Scientist: The target is a DUF559 domain-containing protein from Pseudomonadota: MRGADLVSTRRARHLRRVGTDAEAVLWRQLRARSLQGFKFVRQEPIGPYVVDFVCREKRLIIEVDGGQHAGDPHDRIRDAWLAERQYRVLRFWNNDVLGNTAGVLERIVATLRDDGRRTT

The starting nanobody, numbered sequentially like the target, is: QVQLVESGGGLVQAGGSLRLSCAASGSTSGILLMGWYRQAPGKQRELVAAIFSGGRTPYGDFVKGRFTISRGNAKNTVYLQMNSLSVEDTAVYYCAALSQDDDGLITMYWGQGTQVTVSS

Colleague: All structures and binding changes here are computed predictions, not experimental observations.

Scientist: What does the first trial, L105W in the binder's CDR3, do?

Colleague: It is predicted to be harmful. The leucine rests against target R88, L90 and T111, whereas the tryptophan variant cannot be placed reliably. The large ring may not fit that patch. The starting design remains the incumbent.

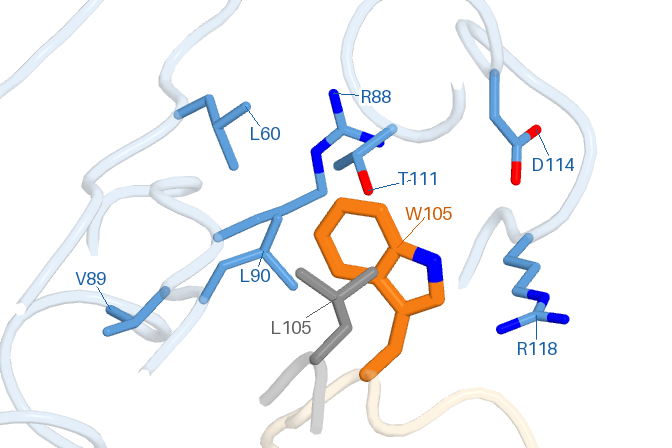
L105W near target R88, L90 and T111, with the old side chain gray, the new one orange and target residues blue. Throughout, dashed lines are the polar contacts of just the one model drawn; the text counts only contacts that most of the models share.

Scientist: How about L98W/G104W, also in CDR3?

Colleague: Predicted binding is reduced. Binder L98 lies against target D79 and A80, while G104 grazes the target strand at V89, L90 and R91. The variant's pose is uncertain. Either tryptophan could crowd the interface, and neither is kept.

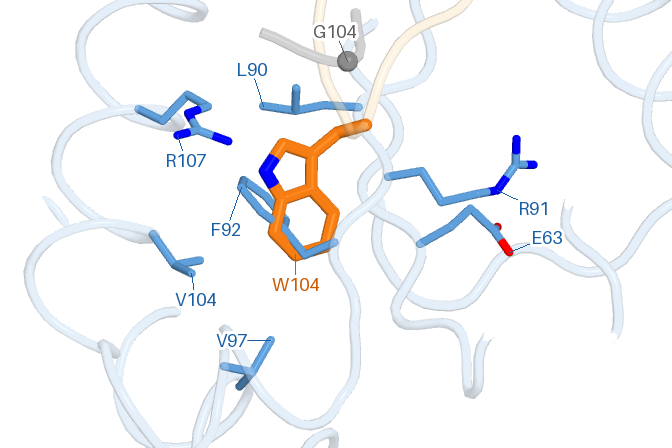
G104W laid onto the earlier design's pose, near target L90, R91 and F92.

Scientist: And F52D/R56I in CDR2, together with L105F?

Colleague: The calculation disfavors that set. In the incumbent, F52 contacts R76 and I77 on a target helix, R56 also meets I77, and L105 covers the patch around target L90. With no dependable placement for the variant, the loss cannot be traced to one swap.

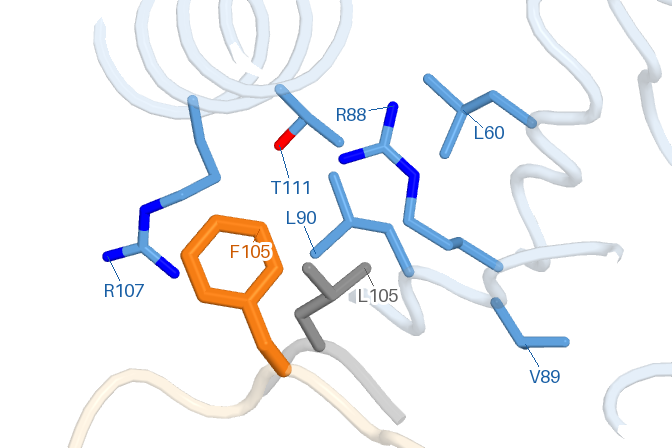
L105F beside target R88, L90 and T111.

Scientist: What happens with F52A alone?

Colleague: Predicted binding is greatly improved, and this becomes the incumbent. The ring lay against target R76 and I77, and alanine only brushes R76. Yet contacts appear elsewhere: binder L33 with target A80, binder P58 with target I77, and binder I106 with target V89. The phenylalanine probably holds the surfaces apart, so a residue can make contacts and still be in the way.

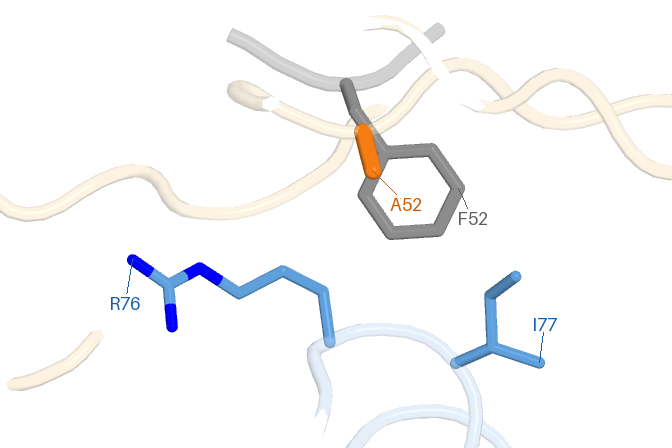
F52A beside target R76 and I77.

Scientist: From there, what about L32F/R56H?

Colleague: That pair is predicted to be very damaging. Binder L32, in CDR1, leans on target R76, and binder R56 on target I77. Rigid rings may fit this helix less well than flexible chains, but the variant's position is too uncertain to tell.

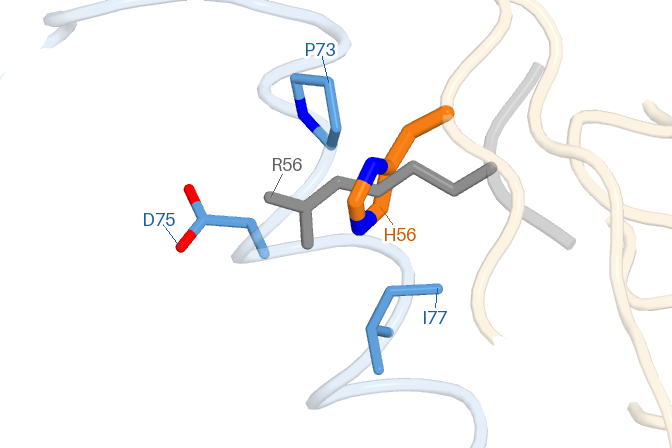
R56H near target P73, D75 and I77.

Scientist: How does A52F/R56I/D103G fare?

Colleague: It is predicted to bind more weakly, so the incumbent stays. F52 regains target R76 and I77, while binder L33 loses target A80, consistent with the ring acting as a spacer. Position 56 shifts from target I77 to P73. In CDR3, D103's packing and salt bridge with target R107 give way to a backbone hydrogen bond. The individual effects cannot be separated.

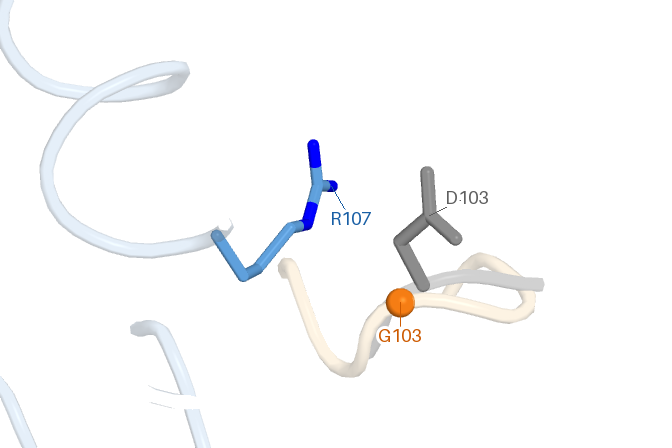
D103G beside target R107.

Scientist: What about S53K/P58G/L105S?

Colleague: The calculation strongly disfavors it and finds no trustworthy binding arrangement. Binder S53 skims target R76, so lysine there could meet charge repulsion. The other swaps remove nonpolar side chains, P58 against target I77 and L105 against target L90. Any of these could contribute.

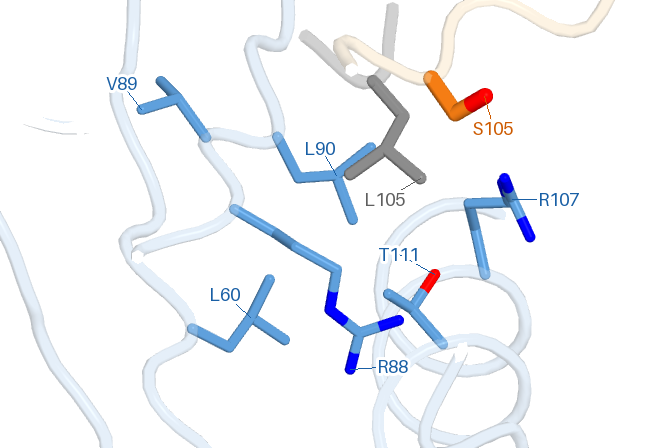
L105S laid onto the earlier design's pose, near target R88, L90 and T111.

Scientist: And R56G/D101N/L105I?

Colleague: Predicted binding is reduced. Glycine at 56 gives up target I77 and hardly reaches P73, and position 101 loses its faint touch on target R107. I105 meets target R88 and T111 instead of L90. Binder D103 gains a backbone hydrogen bond to target R107, but the one between the backbones of binder G104 and target R91 disappears. No single cause stands out.

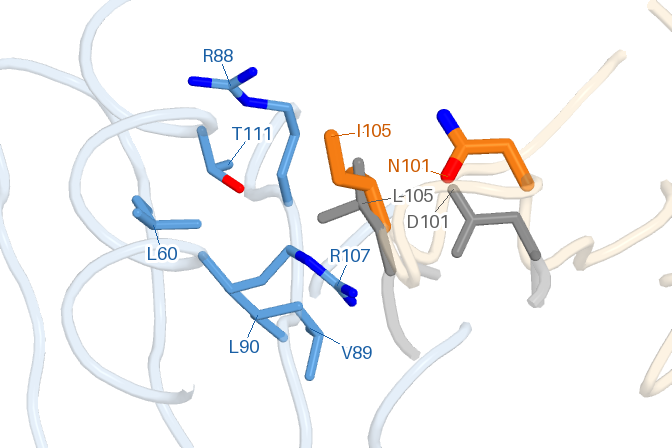
L105I/D101N with target R88, L90, R107 and T111.

Scientist: What does L105V do by itself?

Colleague: It is predicted to be harmful, so leucine stays. Valine contacts target R88 rather than L90, and binder G104 again loses its bond to target R91. Binder D103 trades packing against target R107 for a backbone hydrogen bond. Valine and isoleucine both branch close to the backbone, which may shift this loop in similar ways.

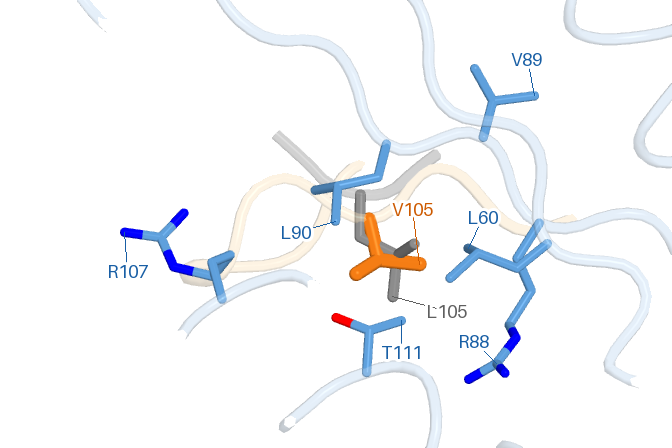
L105V among target R88, L90 and R107.

Scientist: And P58D, in CDR2?

Colleague: That variant is predicted to bind far more weakly. Both residues lie against target I77, so the contacts alone do not explain it. Plausibly, a charge is costly beside that nonpolar side chain, or proline's rigidity matters.

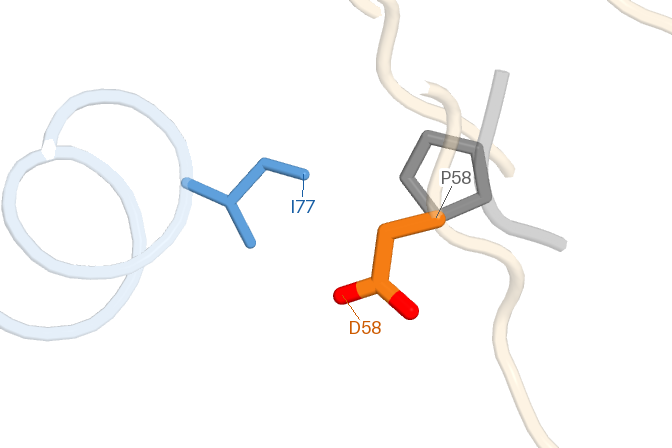
P58D beside target I77.

Scientist: What comes of I106M/M108S in CDR3?

Colleague: Predicted binding is sharply reduced, with no reliable pose. Binder I106 touches target D79 and V89 and pairs its backbone with V89, as neighboring strands do. Binder M108 spans target A80, A83 and E84. Methionine may support the strand pairing less well, and serine is probably too short to cover the helix.

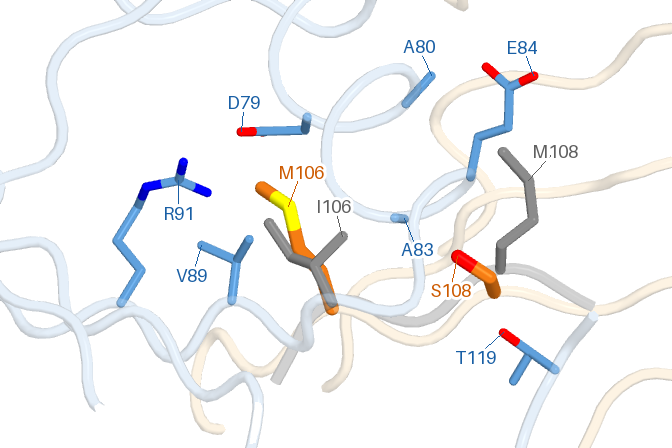
I106M/M108S laid onto the earlier design's pose, near target D79, A80, A83, E84 and V89.

Scientist: How about G54D/D103G?

Colleague: This pair is predicted to be helpful, and both swaps join the incumbent. Position 54, in CDR2, has no consistent target contact before or after. G103 makes a backbone hydrogen bond to target R107 in place of aspartate's packing and salt bridge. That bridge therefore seems dispensable, though neither swap can take the credit alone.

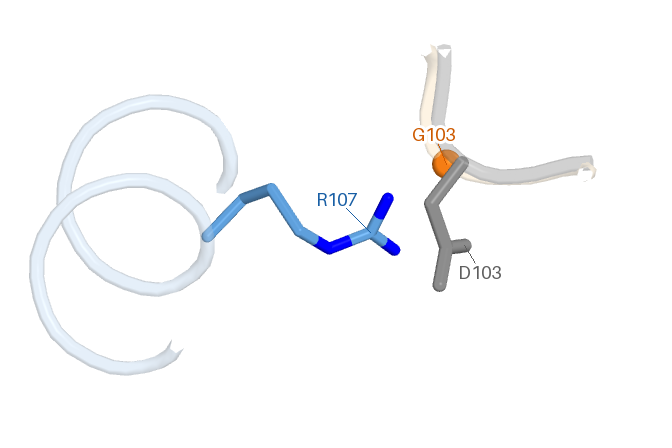
D103G next to target R107.

Scientist: What about S99Y/L105V/T107F, all in CDR3?

Colleague: The calculation favors it, making it the incumbent. Y99, like the serine, has no lasting target contact, while binder F107 now grazes target A83 and R88. V105 keeps target T111 and exchanges L90 for R88. Binder framework residue R45 gains a salt bridge with target E84, although binder G104 and I106 lose their contacts with target R91. Since L105V alone is disfavored in an earlier background, the gain probably depends on the surrounding swaps.

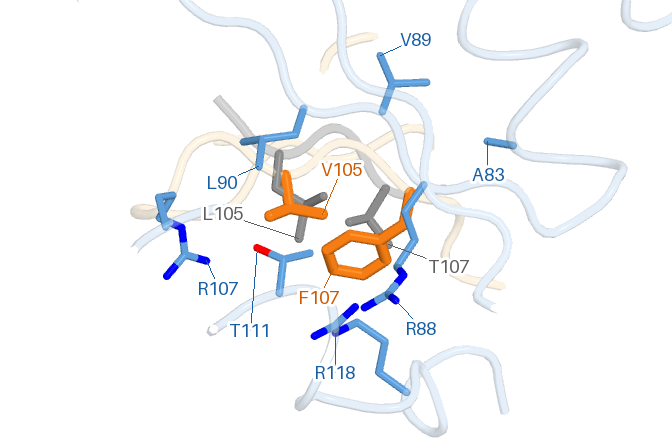
L105V/T107F with target A83, R88, L90 and T111.

Scientist: What does L33N in CDR1 do?

Colleague: It is predicted to be highly damaging. Leucine sits against target R76 and A80, whereas asparagine scarcely reaches R76. Binder R45 also loses its bridge to target E84, and binder P58 its contact with target I77. This nonpolar side chain seems to help seat the binder along the whole helix.

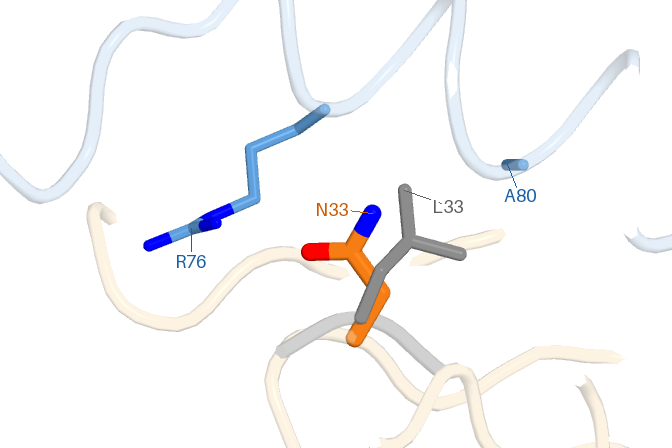
L33N beside target R76 and A80.

Scientist: And G103Q/M108E?

Colleague: That is strongly disfavored by the calculation, and its placement is unresolved. Glutamine could restrict the backbone that lets G103 bond to target R107. Glutamate would put a negative charge where methionine covers target A80, A83 and the already acidic E84. Either might be responsible.

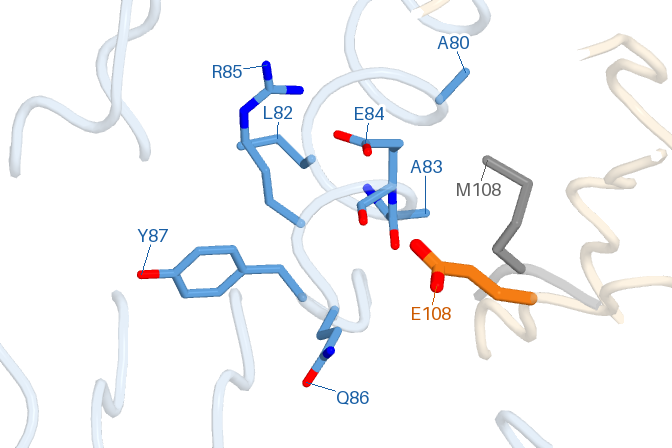
M108E laid onto the earlier design's pose, near target A80, A83 and E84.

Scientist: How does P58S/L98D/M108L turn out?

Colleague: Predicted binding is greatly reduced. All three original residues touch the target helix: P58 at I77, L98 at D79 and A80, and M108 at A80, A83 and E84. Aspartate beside target D79 could be repelled, but without a credible pose that remains a guess.

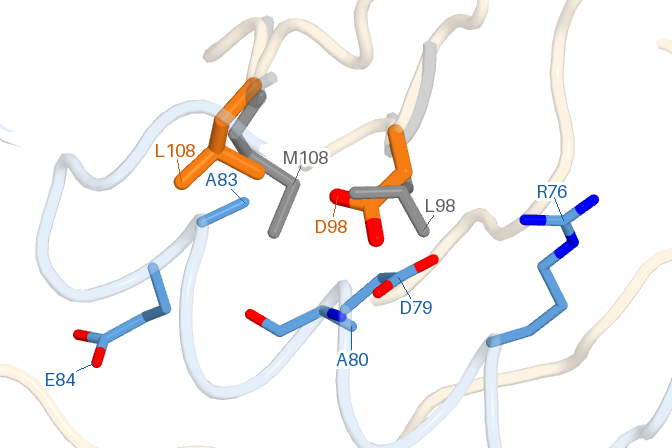
M108L/L98D laid onto the earlier design's pose, near target D79, A80, A83 and E84.

Scientist: What about D54N/L98F?

Colleague: It is predicted to bind much more weakly, in no well-defined orientation. In this incumbent, D54 does contact target P73, so losing its charge could matter. Phenylalanine keeps position 98 nonpolar but may be too bulky against target D79 and A80, echoing the trial containing L98W.

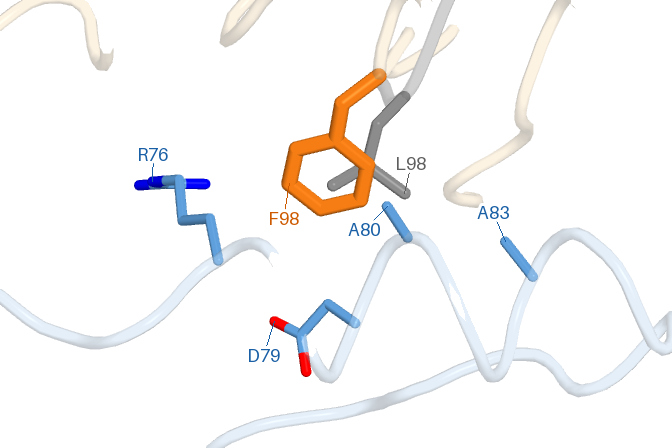
L98F near target R76, D79, A80 and A83.

Scientist: And L98N/G103E/M108V?

Colleague: The set is predicted to be very harmful, and its contacts cannot be read with confidence. It makes position 98 polar and shortens 108, both facing target A80, which may erode packing on the helix. Any attraction between the new glutamate and target R107 appears not to compensate.

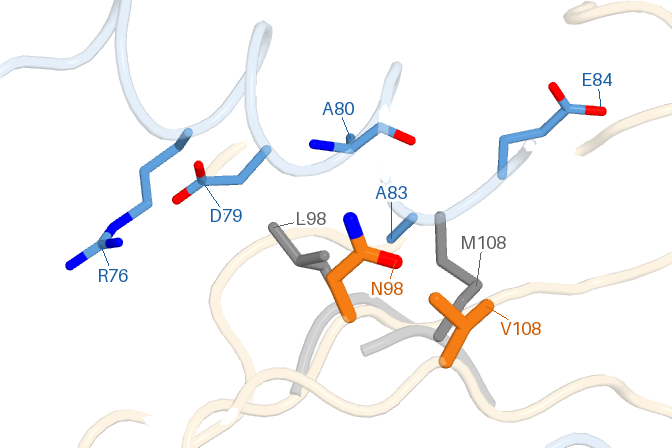
M108V/L98N laid onto the earlier design's pose, near target D79, A80, A83 and E84.

Scientist: What does V105I do?

Colleague: Predicted binding is reduced, so valine stays. Both side chains meet target R88 and T111, and the contacts offer no explanation for the difference.

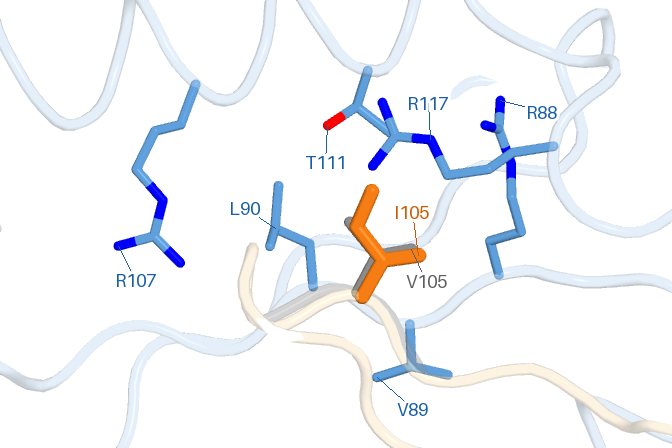
V105I beside target R88 and T111.

Scientist: Which design is best overall?

Colleague: The one carrying F52A/G54D/S99Y/D103G/L105V/T107F, which is predicted to bind far more tightly than the start: QVQLVESGGGLVQAGGSLRLSCAASGSTSGILLMGWYRQAPGKQRELVAAIASDGRTPYGDFVKGRFTISRGNAKNTVYLQMNSLSVEDTAVYYCAALYQDDGGVIFMYWGQGTQVTVSS

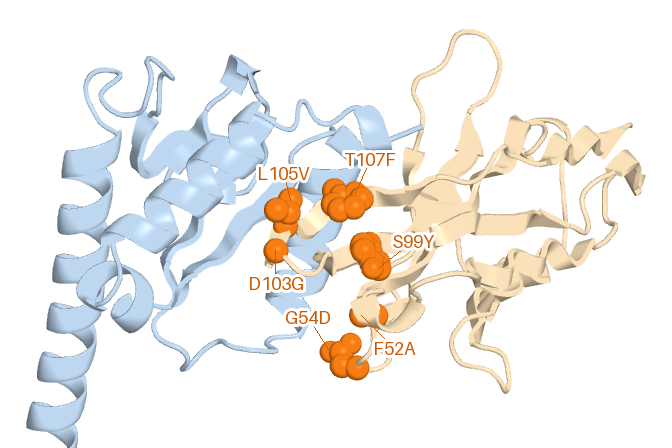
The whole final complex, with the target pale blue, the binder pale orange and side chains that differ from the start as orange spheres.

Scientist: So what does this target want from a binder?

Colleague: The predictions favor nonpolar side chains of moderate size along the target helix from P73 to E84. Binder L32, L33, P58, L98 and M108 supply them, with L33 and P58 supported by single swaps. Although the helix carries many charges, its alanines, I77 and the carbon stems of its charged residues offer nonpolar surface. A small residue at binder position 52 appears to let that face close. Binder D54 and R56 meet target P73 and I77 respectively, while framework Y37, W110 and the positively charged R45 gather around target E84.

At the neighboring target strand, the favored design pairs the backbone of binder I106 with target V89, while binder G103 bonds to target R107 nearby. Position 105 suits leucine or valine, depending apparently on the other swaps present.

The predictions argue against phenylalanine at 52, tryptophan or isoleucine at 105, asparagine at 33 and aspartate at 58. Aromatic or polar residues at 98 and replacements for M108 also look risky, although that evidence comes only from combined swaps.